Designing a minibinder against Cas2

A tryptophan on a beta strand is the landmark of this site on Cas2, a CRISPR-associated endonuclease from Gammaproteobacteria. The binder is a helical protein of 85 residues.

Target sequence: MDKPLWLISYDVSHPKRLRRIYQYCSQNGWPLQKSVFVFALNKAEKAQACQELIDLLDSDEDKLLCIPFNPTAGSFHLMPPTDLVIAHDDPRLARFVQ

Starting binder: SPKDLSKEQKYYLTKFMLQEAYEVMVKEGDEEMTKEVIKGAIEILKVYANLSDEEAEEIKEEVFKIIKSGDYKKLEEYMKKILNQ

This is the structural model for those sequences.
């Protein structure tokens, strides 16, 4: 059974903490861009990873984001040119974004 | 580990990561980060497509060359080739 994917993004200014969180993420996930990684984690593993990440950062100065990530065909979108201007007509966009 | 991913997850995550590497290279010029993202994507592809180390290294080099050229259409065509087998 496949594990859920999580997108993890951090903003850490202190050089030593930045180095440590980068090392943790590089060893346990896959990079997407500077300070953004993907992890494959079940529920127990996610709880452990979140605790380890929290322990690596300063709750007052640093930022951490962890959200579900789904790279299926529908999850990757770059708006094709302009035809989607129609989207702005639409009161119903919130209803379709599900 | 790529073994934690389903076949579908490997396919889509590899594709997504190579598109991100393109964005990182083209919009930010960050070759170091581009190479790191490509490296991660090819590690997943290696398991997905059962590649030898030599095959994986060749694809890594070709993908970087294509991404550095800024030709997204060529990248799309190459991704179809390596992901469709």
């Amino acid at each position: 059974m496949d594990k859920p994917l999580w997108l993890i993004s951090y903003d850490v200014s202190h050089p030593k903490r930045l180095r440590r969180i980068y090392q943790y993420c590089s060893q346990n996930g896959w990079p997407l861009q500077k300070s953004v990684f993907v992890f494959a984690l079940n529920k127990a593993e996610k709880a452990q990873a979140c605790q380890e990440l929290i322990d690596l950062l300063d709750s007052d100065e640093d930022k951490l984001l962890c959200i579900p990530f789904n790279p299926t065909a529908g999850s990757f979108h770059l708006m094709p040119p302009t035809d989607l201007v129609i989207a702005h007509d639409d009161p119903r966009l919130a209803r379709f974004v599900q | 580990s790529p073994k934690d991913l389903s076949k579908e997850q490997k396919y889509y995550l590899t594709k997504f990561m190579l598109q991100e590497a393109y964005e990182v290279m083209v919009k930010e010029g960050d070759e170091e980060m581009t190479k790191e993202v490509i490296k991660g994507a090819i590690e997943i592809l290696k398991v997905y497509a059962n590649l030898s180390d030599e095959e994986a290294e060749e694809i890594k080099e070709e993908v970087f060359k294509i991404i550095k050229s800024g030709d997204y259409k060529k990248l799309e065509e190459y991704m179809k080739k390596i992901l469709n087998q």

Every structure and every shift in binding here is computed, not measured. Each design alters the incumbent, the best binder so far, and is compared with it. At the start, the binder's first two helices lie against target Trp30, Pro31, Leu32 and Gln33, while its N-terminal loop meets target Asp2 and Lys3.

Design 1. Swap in p.Gln9Ile and p.Leu13Val and the binder is predicted to end up far weaker, with no reliable pose. In the incumbent's first helix, Gln9 hydrogen-bonds to the backbone of target Lys3, and Leu13 rests on target Trp30 and Val38. Isoleucine cannot make that side-chain bond and valine has less reach, so either could be responsible.

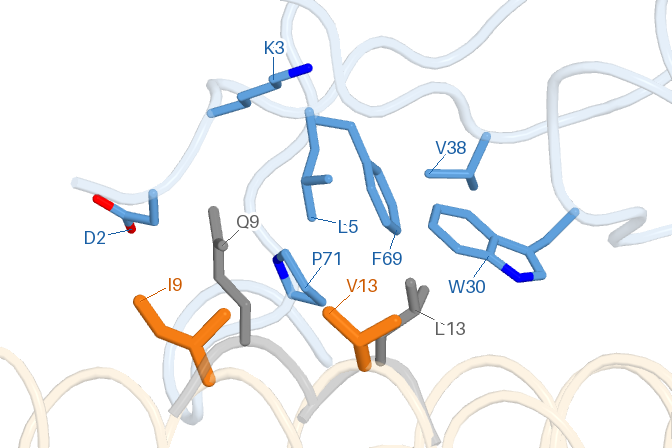
Changes p.Gln9Ile and p.Leu13Val on the earlier pose near target Lys3, Trp30 and Val38, with old side chains gray, new ones orange and target residues blue. Each close-up shows one of several predicted models, with close polar atoms joined by dashes; the discussion ignores those that don't recur across predictions.

Design 2. The p.Glu20Arg variant gains predicted affinity. Glu20, in the first helix, only grazes target Leu32 and Gln33, whereas arginine lies against Leu32 and hydrogen-bonds to Gln33. A longer side chain ending in a hydrogen-bond donor seems to suit this half-greasy, half-polar spot. Binder Met17 and Met33 also pick up contacts, though Asp4 loses a backbone hydrogen bond. This design becomes the incumbent.

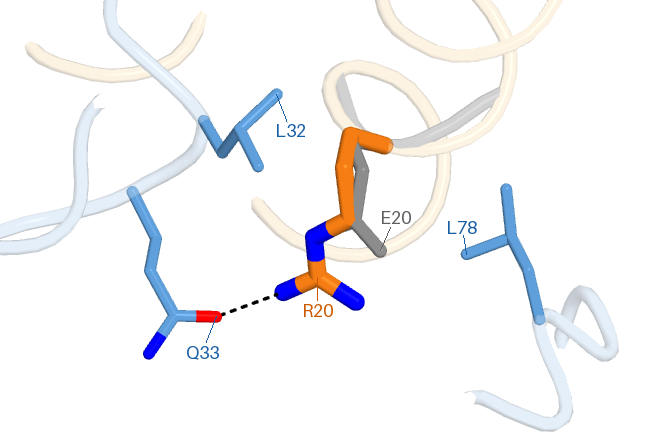
Change p.Glu20Arg beside target Leu32 and Gln33, with the old binder laid onto the new pose.

Design 3. Benchmarked against the incumbent, the variant with p.Leu13Phe, p.Glu23Lys and p.Val37Ile ranks lower for predicted binding. Phe13 keeps target Trp30 and Val38 and adds Leu32, Phe69 and Pro71. Lys23 meets target Asp89, where glutamate brushed Met79, and Ile37 keeps valine's partners. The larger ring may crowd the interface, but its effect is not isolated. The incumbent stays.

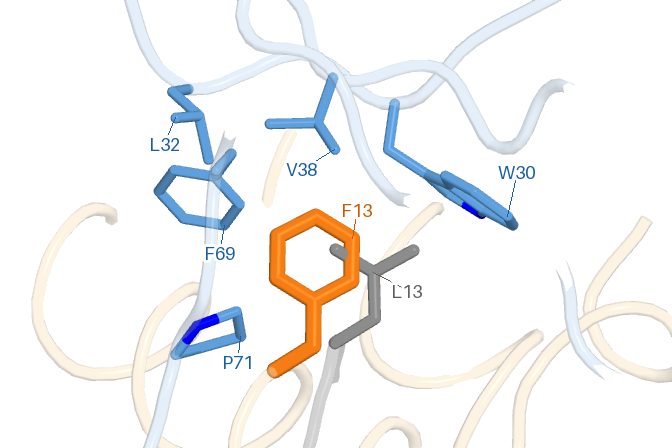
Change p.Leu13Phe among target Trp30, Leu32, Val38, Phe69 and Pro71.

Design 4. With the incumbent as the baseline, p.Gln9Phe, p.Glu23Ile and p.Met33Glu sharply lower computed affinity, and no dependable pose emerges. Position 9 again loses its hydrogen-bonding side chain. In the second helix, a charge replaces the methionine that lay along target Pro31, Gln33 and Lys34. Both are plausible costs, while Glu23 had little contact to lose.

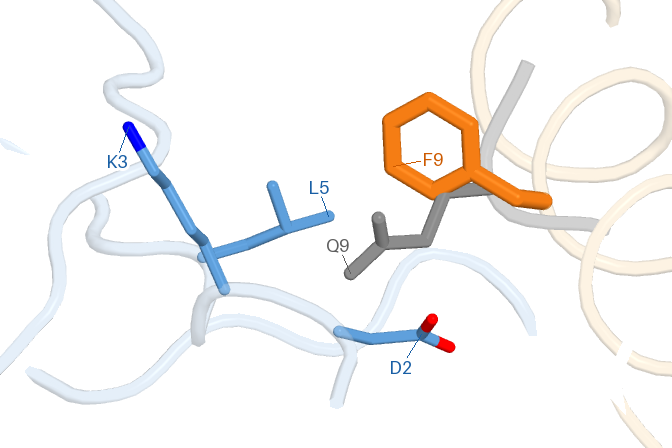
Change p.Gln9Phe on the earlier pose, near target Asp2, Lys3 and Leu5.

Design 5. Binding-wise, the p.Val37Ile variant is predicted to be essentially unchanged. Both side chains sit against target Pro31 and Leu32, so the extra carbon appears to fit without adding anything. This points to the other changes in design 3 as the likelier cause of that decline. Val37 stays.

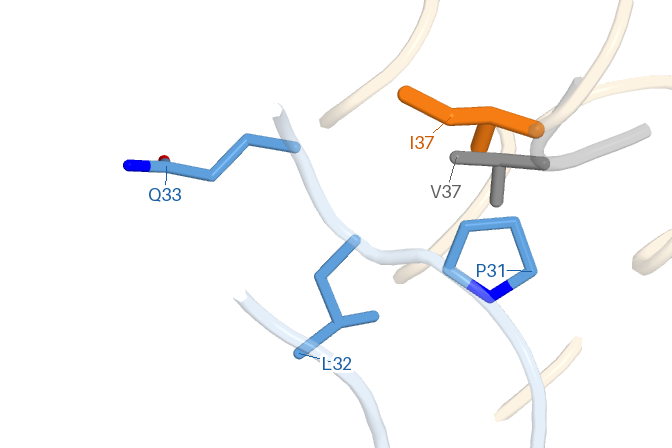
Change p.Val37Ile beside target Pro31, Leu32 and Gln33.

Design 6. Swap in p.Leu5Glu, p.Glu23Asp and p.Glu36Gln and the modelled binder ends up much weaker, without a credible pose. Binder Leu5, in the N-terminal loop, lies on target Trp30, while the two glutamates only skim the target. Putting a carboxylate against the indole ring is the likeliest problem, though it is not tested alone.

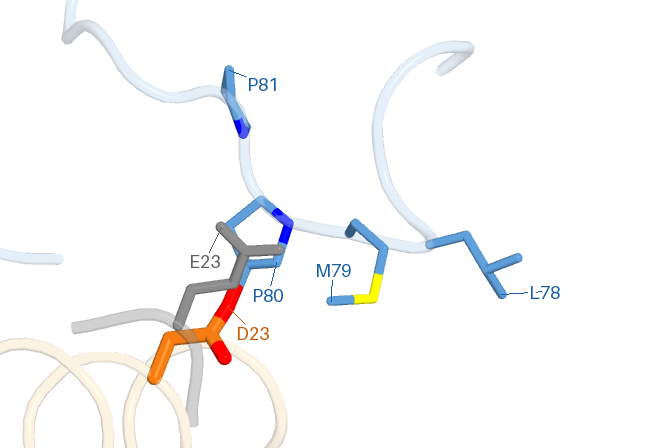
Change p.Glu23Asp near target Leu78, Met79, Pro80 and Pro81.

Design 7. The variant with p.Gln9Arg, p.Tyr12Leu and p.Tyr72Arg roughly keeps its predicted affinity. Arg9 preserves the hydrogen bond to the target's Lys3 backbone and adds a salt bridge to Asp2. Leu12 covers target Pro71 and Thr72 as tyrosine did, and binder position 72 stays clear of the target. Set beside designs 1 and 4, this suggests that position 9 needs a hydrogen-bond donor. Nothing is carried forward.

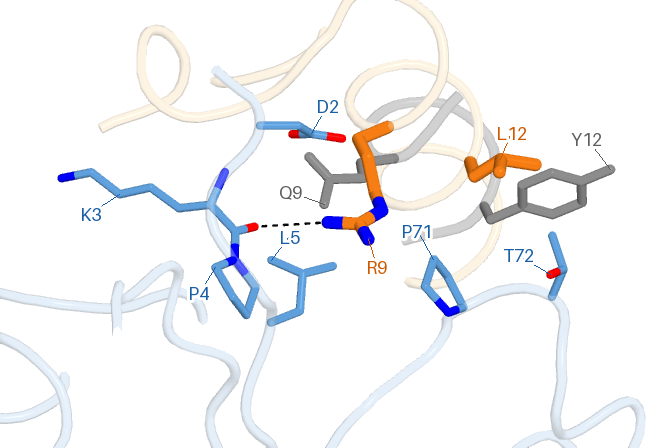
Changes p.Gln9Arg and p.Tyr12Leu near target Asp2, Lys3, Pro71 and Thr72.

Design 8. Against the incumbent, the variant with p.Ser1Ala, p.Tyr72Leu and p.Lys73Asn ranks about equally for computed binding. The first residue just brushes target Trp30 either way, and the other two, in the fourth helix, make no lasting contact. Binder Pro2 slips off that tryptophan at no evident cost. The incumbent stands.

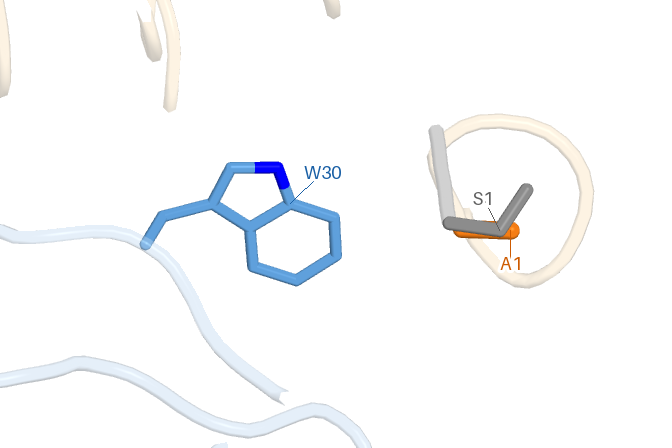
Change p.Ser1Ala near target Trp30.

Design 9. Together, p.Val26Trp, p.Gly40Ile and p.Lys73Arg steeply lower predicted affinity, leaving no trustworthy pose. Of the three original residues, only Gly40 in the second helix reaches the target, grazing Trp30. A branched isoleucine may fit badly there, or the bulky tryptophan at 26 may disturb the binder's own fold.

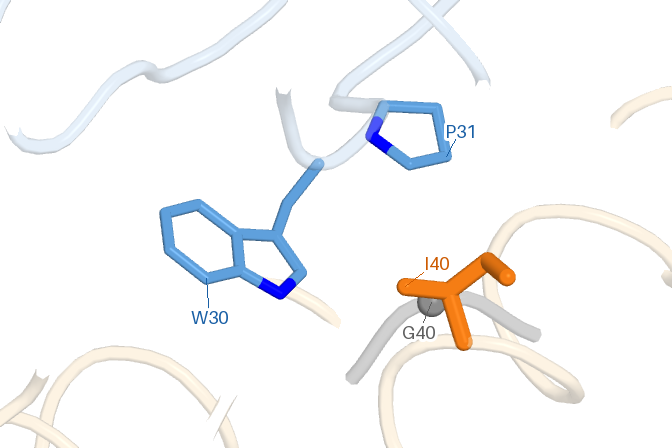
Change p.Gly40Ile near target Trp30 and Pro31.

Design 10. The variant with p.Tyr12Leu, p.Val37Trp and p.Lys73Arg is severely impaired in predicted binding. Trp37 leaves target Pro31 and contacts Leu32, Gln33 and Leu78, Leu12 keeps only Pro71, and Arg73 stays away from the target. The binder shifts, and its Asp4 loses the salt bridge to target Lys3. Since Leu12 was tolerated in design 7, the large ring at 37 is the main suspect.

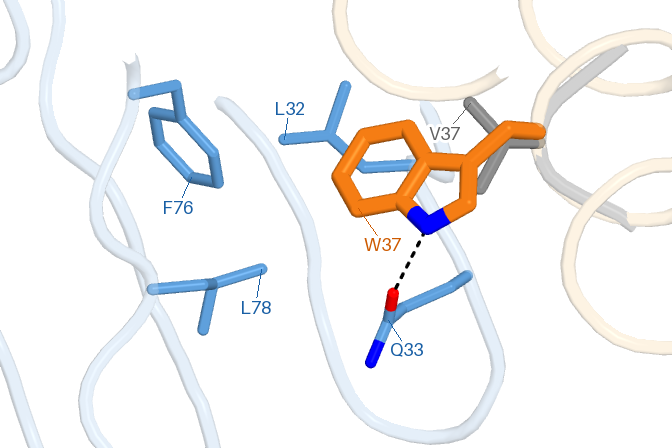
Change p.Val37Trp near target Leu32, Gln33, Phe76 and Leu78, with the old binder laid onto the new pose.

Design 11. Swap in p.Val37Phe, p.Tyr72Phe and p.Lys73Leu and the binder is expected to be far weaker, with no convincing pose. Binder positions 72 and 73 lie off the interface and have accepted other changes. The inference is that the space beside target Pro31 and Leu32 holds valine or isoleucine but not an aromatic ring.

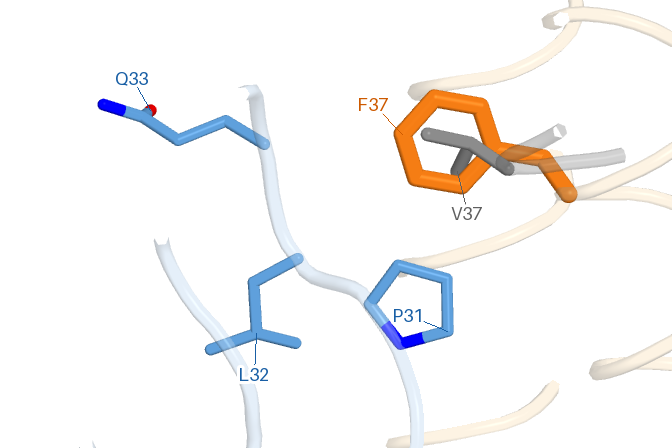
Change p.Val37Phe beside target Pro31, Leu32 and Gln33.

Design 12. The variant with p.Val24Ala and p.Lys73Gln loses predicted affinity. Val24, in the first helix, lightly touches target Leu32 and Gln33, and alanine no longer does. Binder Met33 also loses target Pro31, although Arg20 gains a hydrogen bond to the Leu32 backbone. With position 73 out of contact, valine may be supporting the packing around it. The incumbent stays.

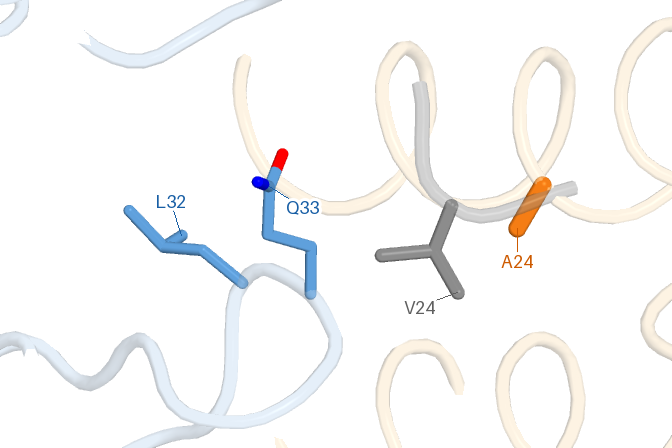
Change p.Val24Ala near target Leu32 and Gln33.

Design 13. Benchmarked against the incumbent, the variant with p.Asp4Asn and p.Leu5Phe ranks far lower for predicted binding. Neutral Asn4 still touches target Lys3 but cannot form aspartate's salt bridge. Phe5 keeps target Trp30 and adds the target's Leu5 and Ala40. The lost charge pair, the bulkier side chain or both could explain the drop.

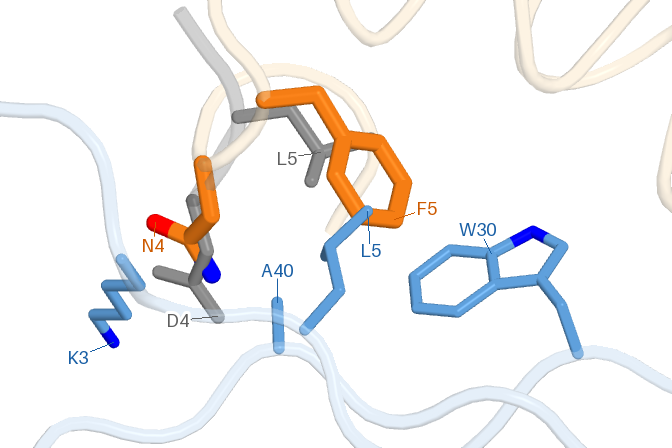
Changes p.Asp4Asn and p.Leu5Phe near target Lys3, Leu5, Trp30 and Ala40.

Design 14. With the incumbent as the baseline, p.Glu8Lys and p.Tyr12Glu raise computed affinity. Position 8 has no stable target contact before or after, and Glu12 touches target Pro71 where tyrosine also reached Thr72. The contacts do not explain the gain. Lys8 and Glu12 are one helical turn apart and might steady the helix by pairing. Both enter the new incumbent.

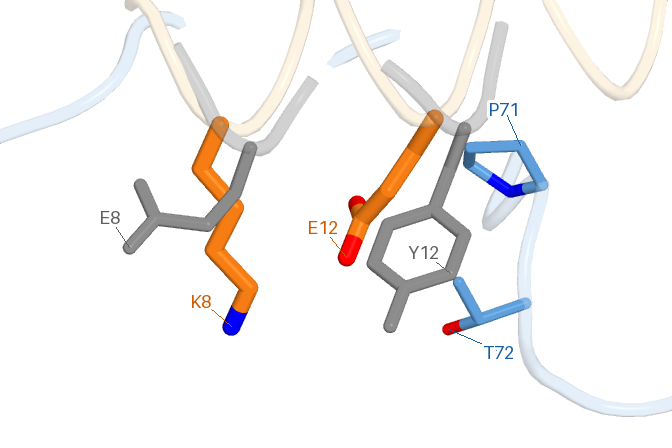
Changes p.Glu8Lys and p.Tyr12Glu, with target Pro71 and Thr72.

Design 15. Binding-wise, the variant with p.Phe16Tyr, p.Arg20Lys and p.Glu23Gln is predicted to be improved. Tyr16 keeps an aromatic ring against the nonpolar target residues Leu32, Phe69 and Pro71, but drops Ser75. Lys20 retains the hydrogen bond to target Gln33 and lies along both it and Leu32. Gln23 gives up the contact and backbone hydrogen bond that glutamate had made with target Leu78. Closer packing at 20 may help, but no single change can be credited. All three carry forward.

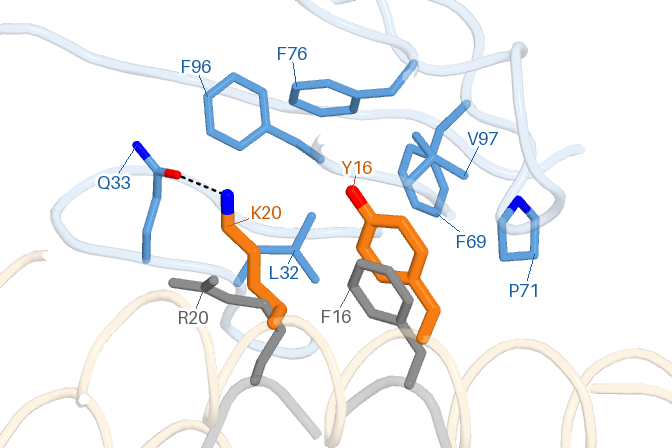
Changes p.Phe16Tyr and p.Arg20Lys near target Leu32, Gln33, Phe69 and Pro71.

Design 16. Swap in p.Leu13Lys and p.Gln19His and the binder is predicted to end up much weaker, with no reliable pose. Gln19 has no persistent target contact, whereas Leu13 sits on target Trp30 and Val38. Forcing a charge into that hydrophobic patch is the probable cause.

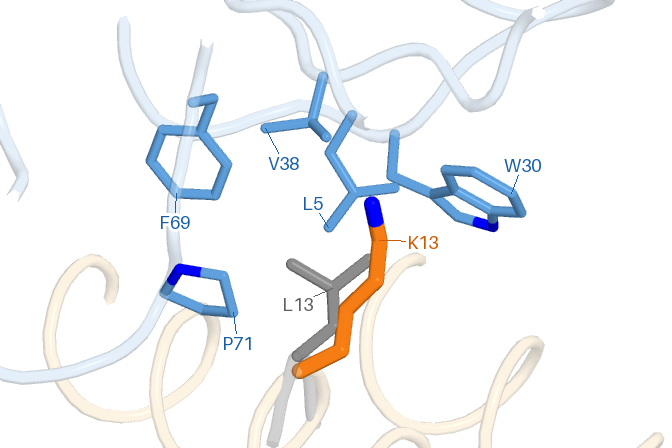
Change p.Leu13Lys on the earlier pose, near target Trp30, Val38, Phe69 and Pro71.

Design 17. The p.Gly40Gln variant keeps about the same predicted affinity. Glycine grazed target Trp30, and glutamine settles on Pro31 as the binder shifts. Binder Asp30 gains a salt bridge to target Lys34, and binder Met33 and Val37 also reach Pro31, without net benefit. Position 40 can thus take a flexible side chain, so size there seems insufficient to explain design 9. Glycine stays.

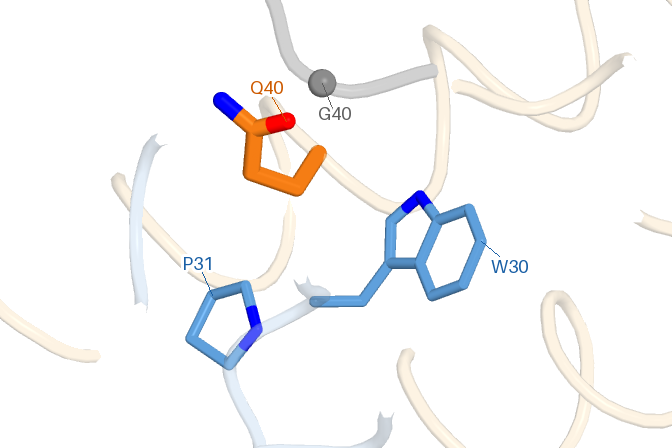
Change p.Gly40Gln near target Trp30 and Pro31.

The best binder overall is design 15, which is predicted to bind far better than the start and has a confidently modelled interface. It carries p.Glu8Lys, p.Tyr12Glu, p.Phe16Tyr, p.Glu20Lys and p.Glu23Gln.

Final binder: SPKDLSKKQKYELTKYMLQKAYQVMVKEGDEEMTKEVIKGAIEILKVYANLSDEEAEEIKEEVFKIIKSGDYKKLEEYMKKILNQ

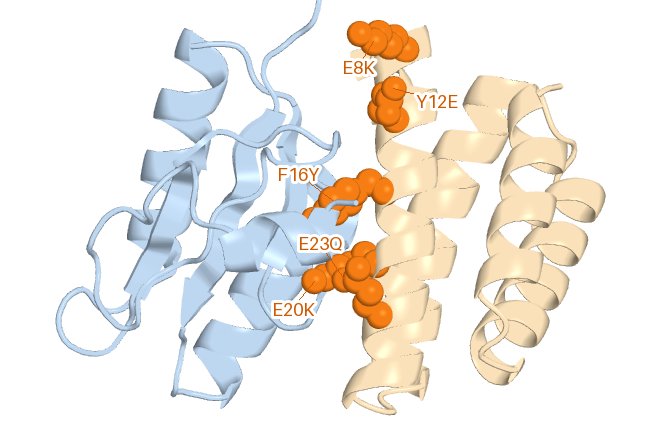
The final complex, with the target pale blue, the binder pale orange and side chains that differ from the start as orange spheres.

The predictions favor a binder that surrounds target Trp30 with nonpolar, non-aromatic side chains, here Leu5, Leu13, Met17 and Ile44. They also favor an aromatic ring at binder position 16 against target Leu32, Phe69 and Pro71, valine or isoleucine at 37 beside target Leu32, and keeping Val24 and Met33.

Around that core, the predictions favor arginine or lysine at binder position 20 to reach target Gln33, the clearest gain from a single change. Glutamine or arginine at 9 bonds to the target's Lys3 backbone, and Asp4 pairs with that lysine's charge. Lys8 with Glu12 is favored for reasons the contacts leave open.

The changes to avoid, all inferred from designs with several changes, are charges or aromatic rings at binder positions 5 and 13, a nonpolar residue at 9 and an aromatic ring at 37. Touching more of this target does not by itself improve predicted binding.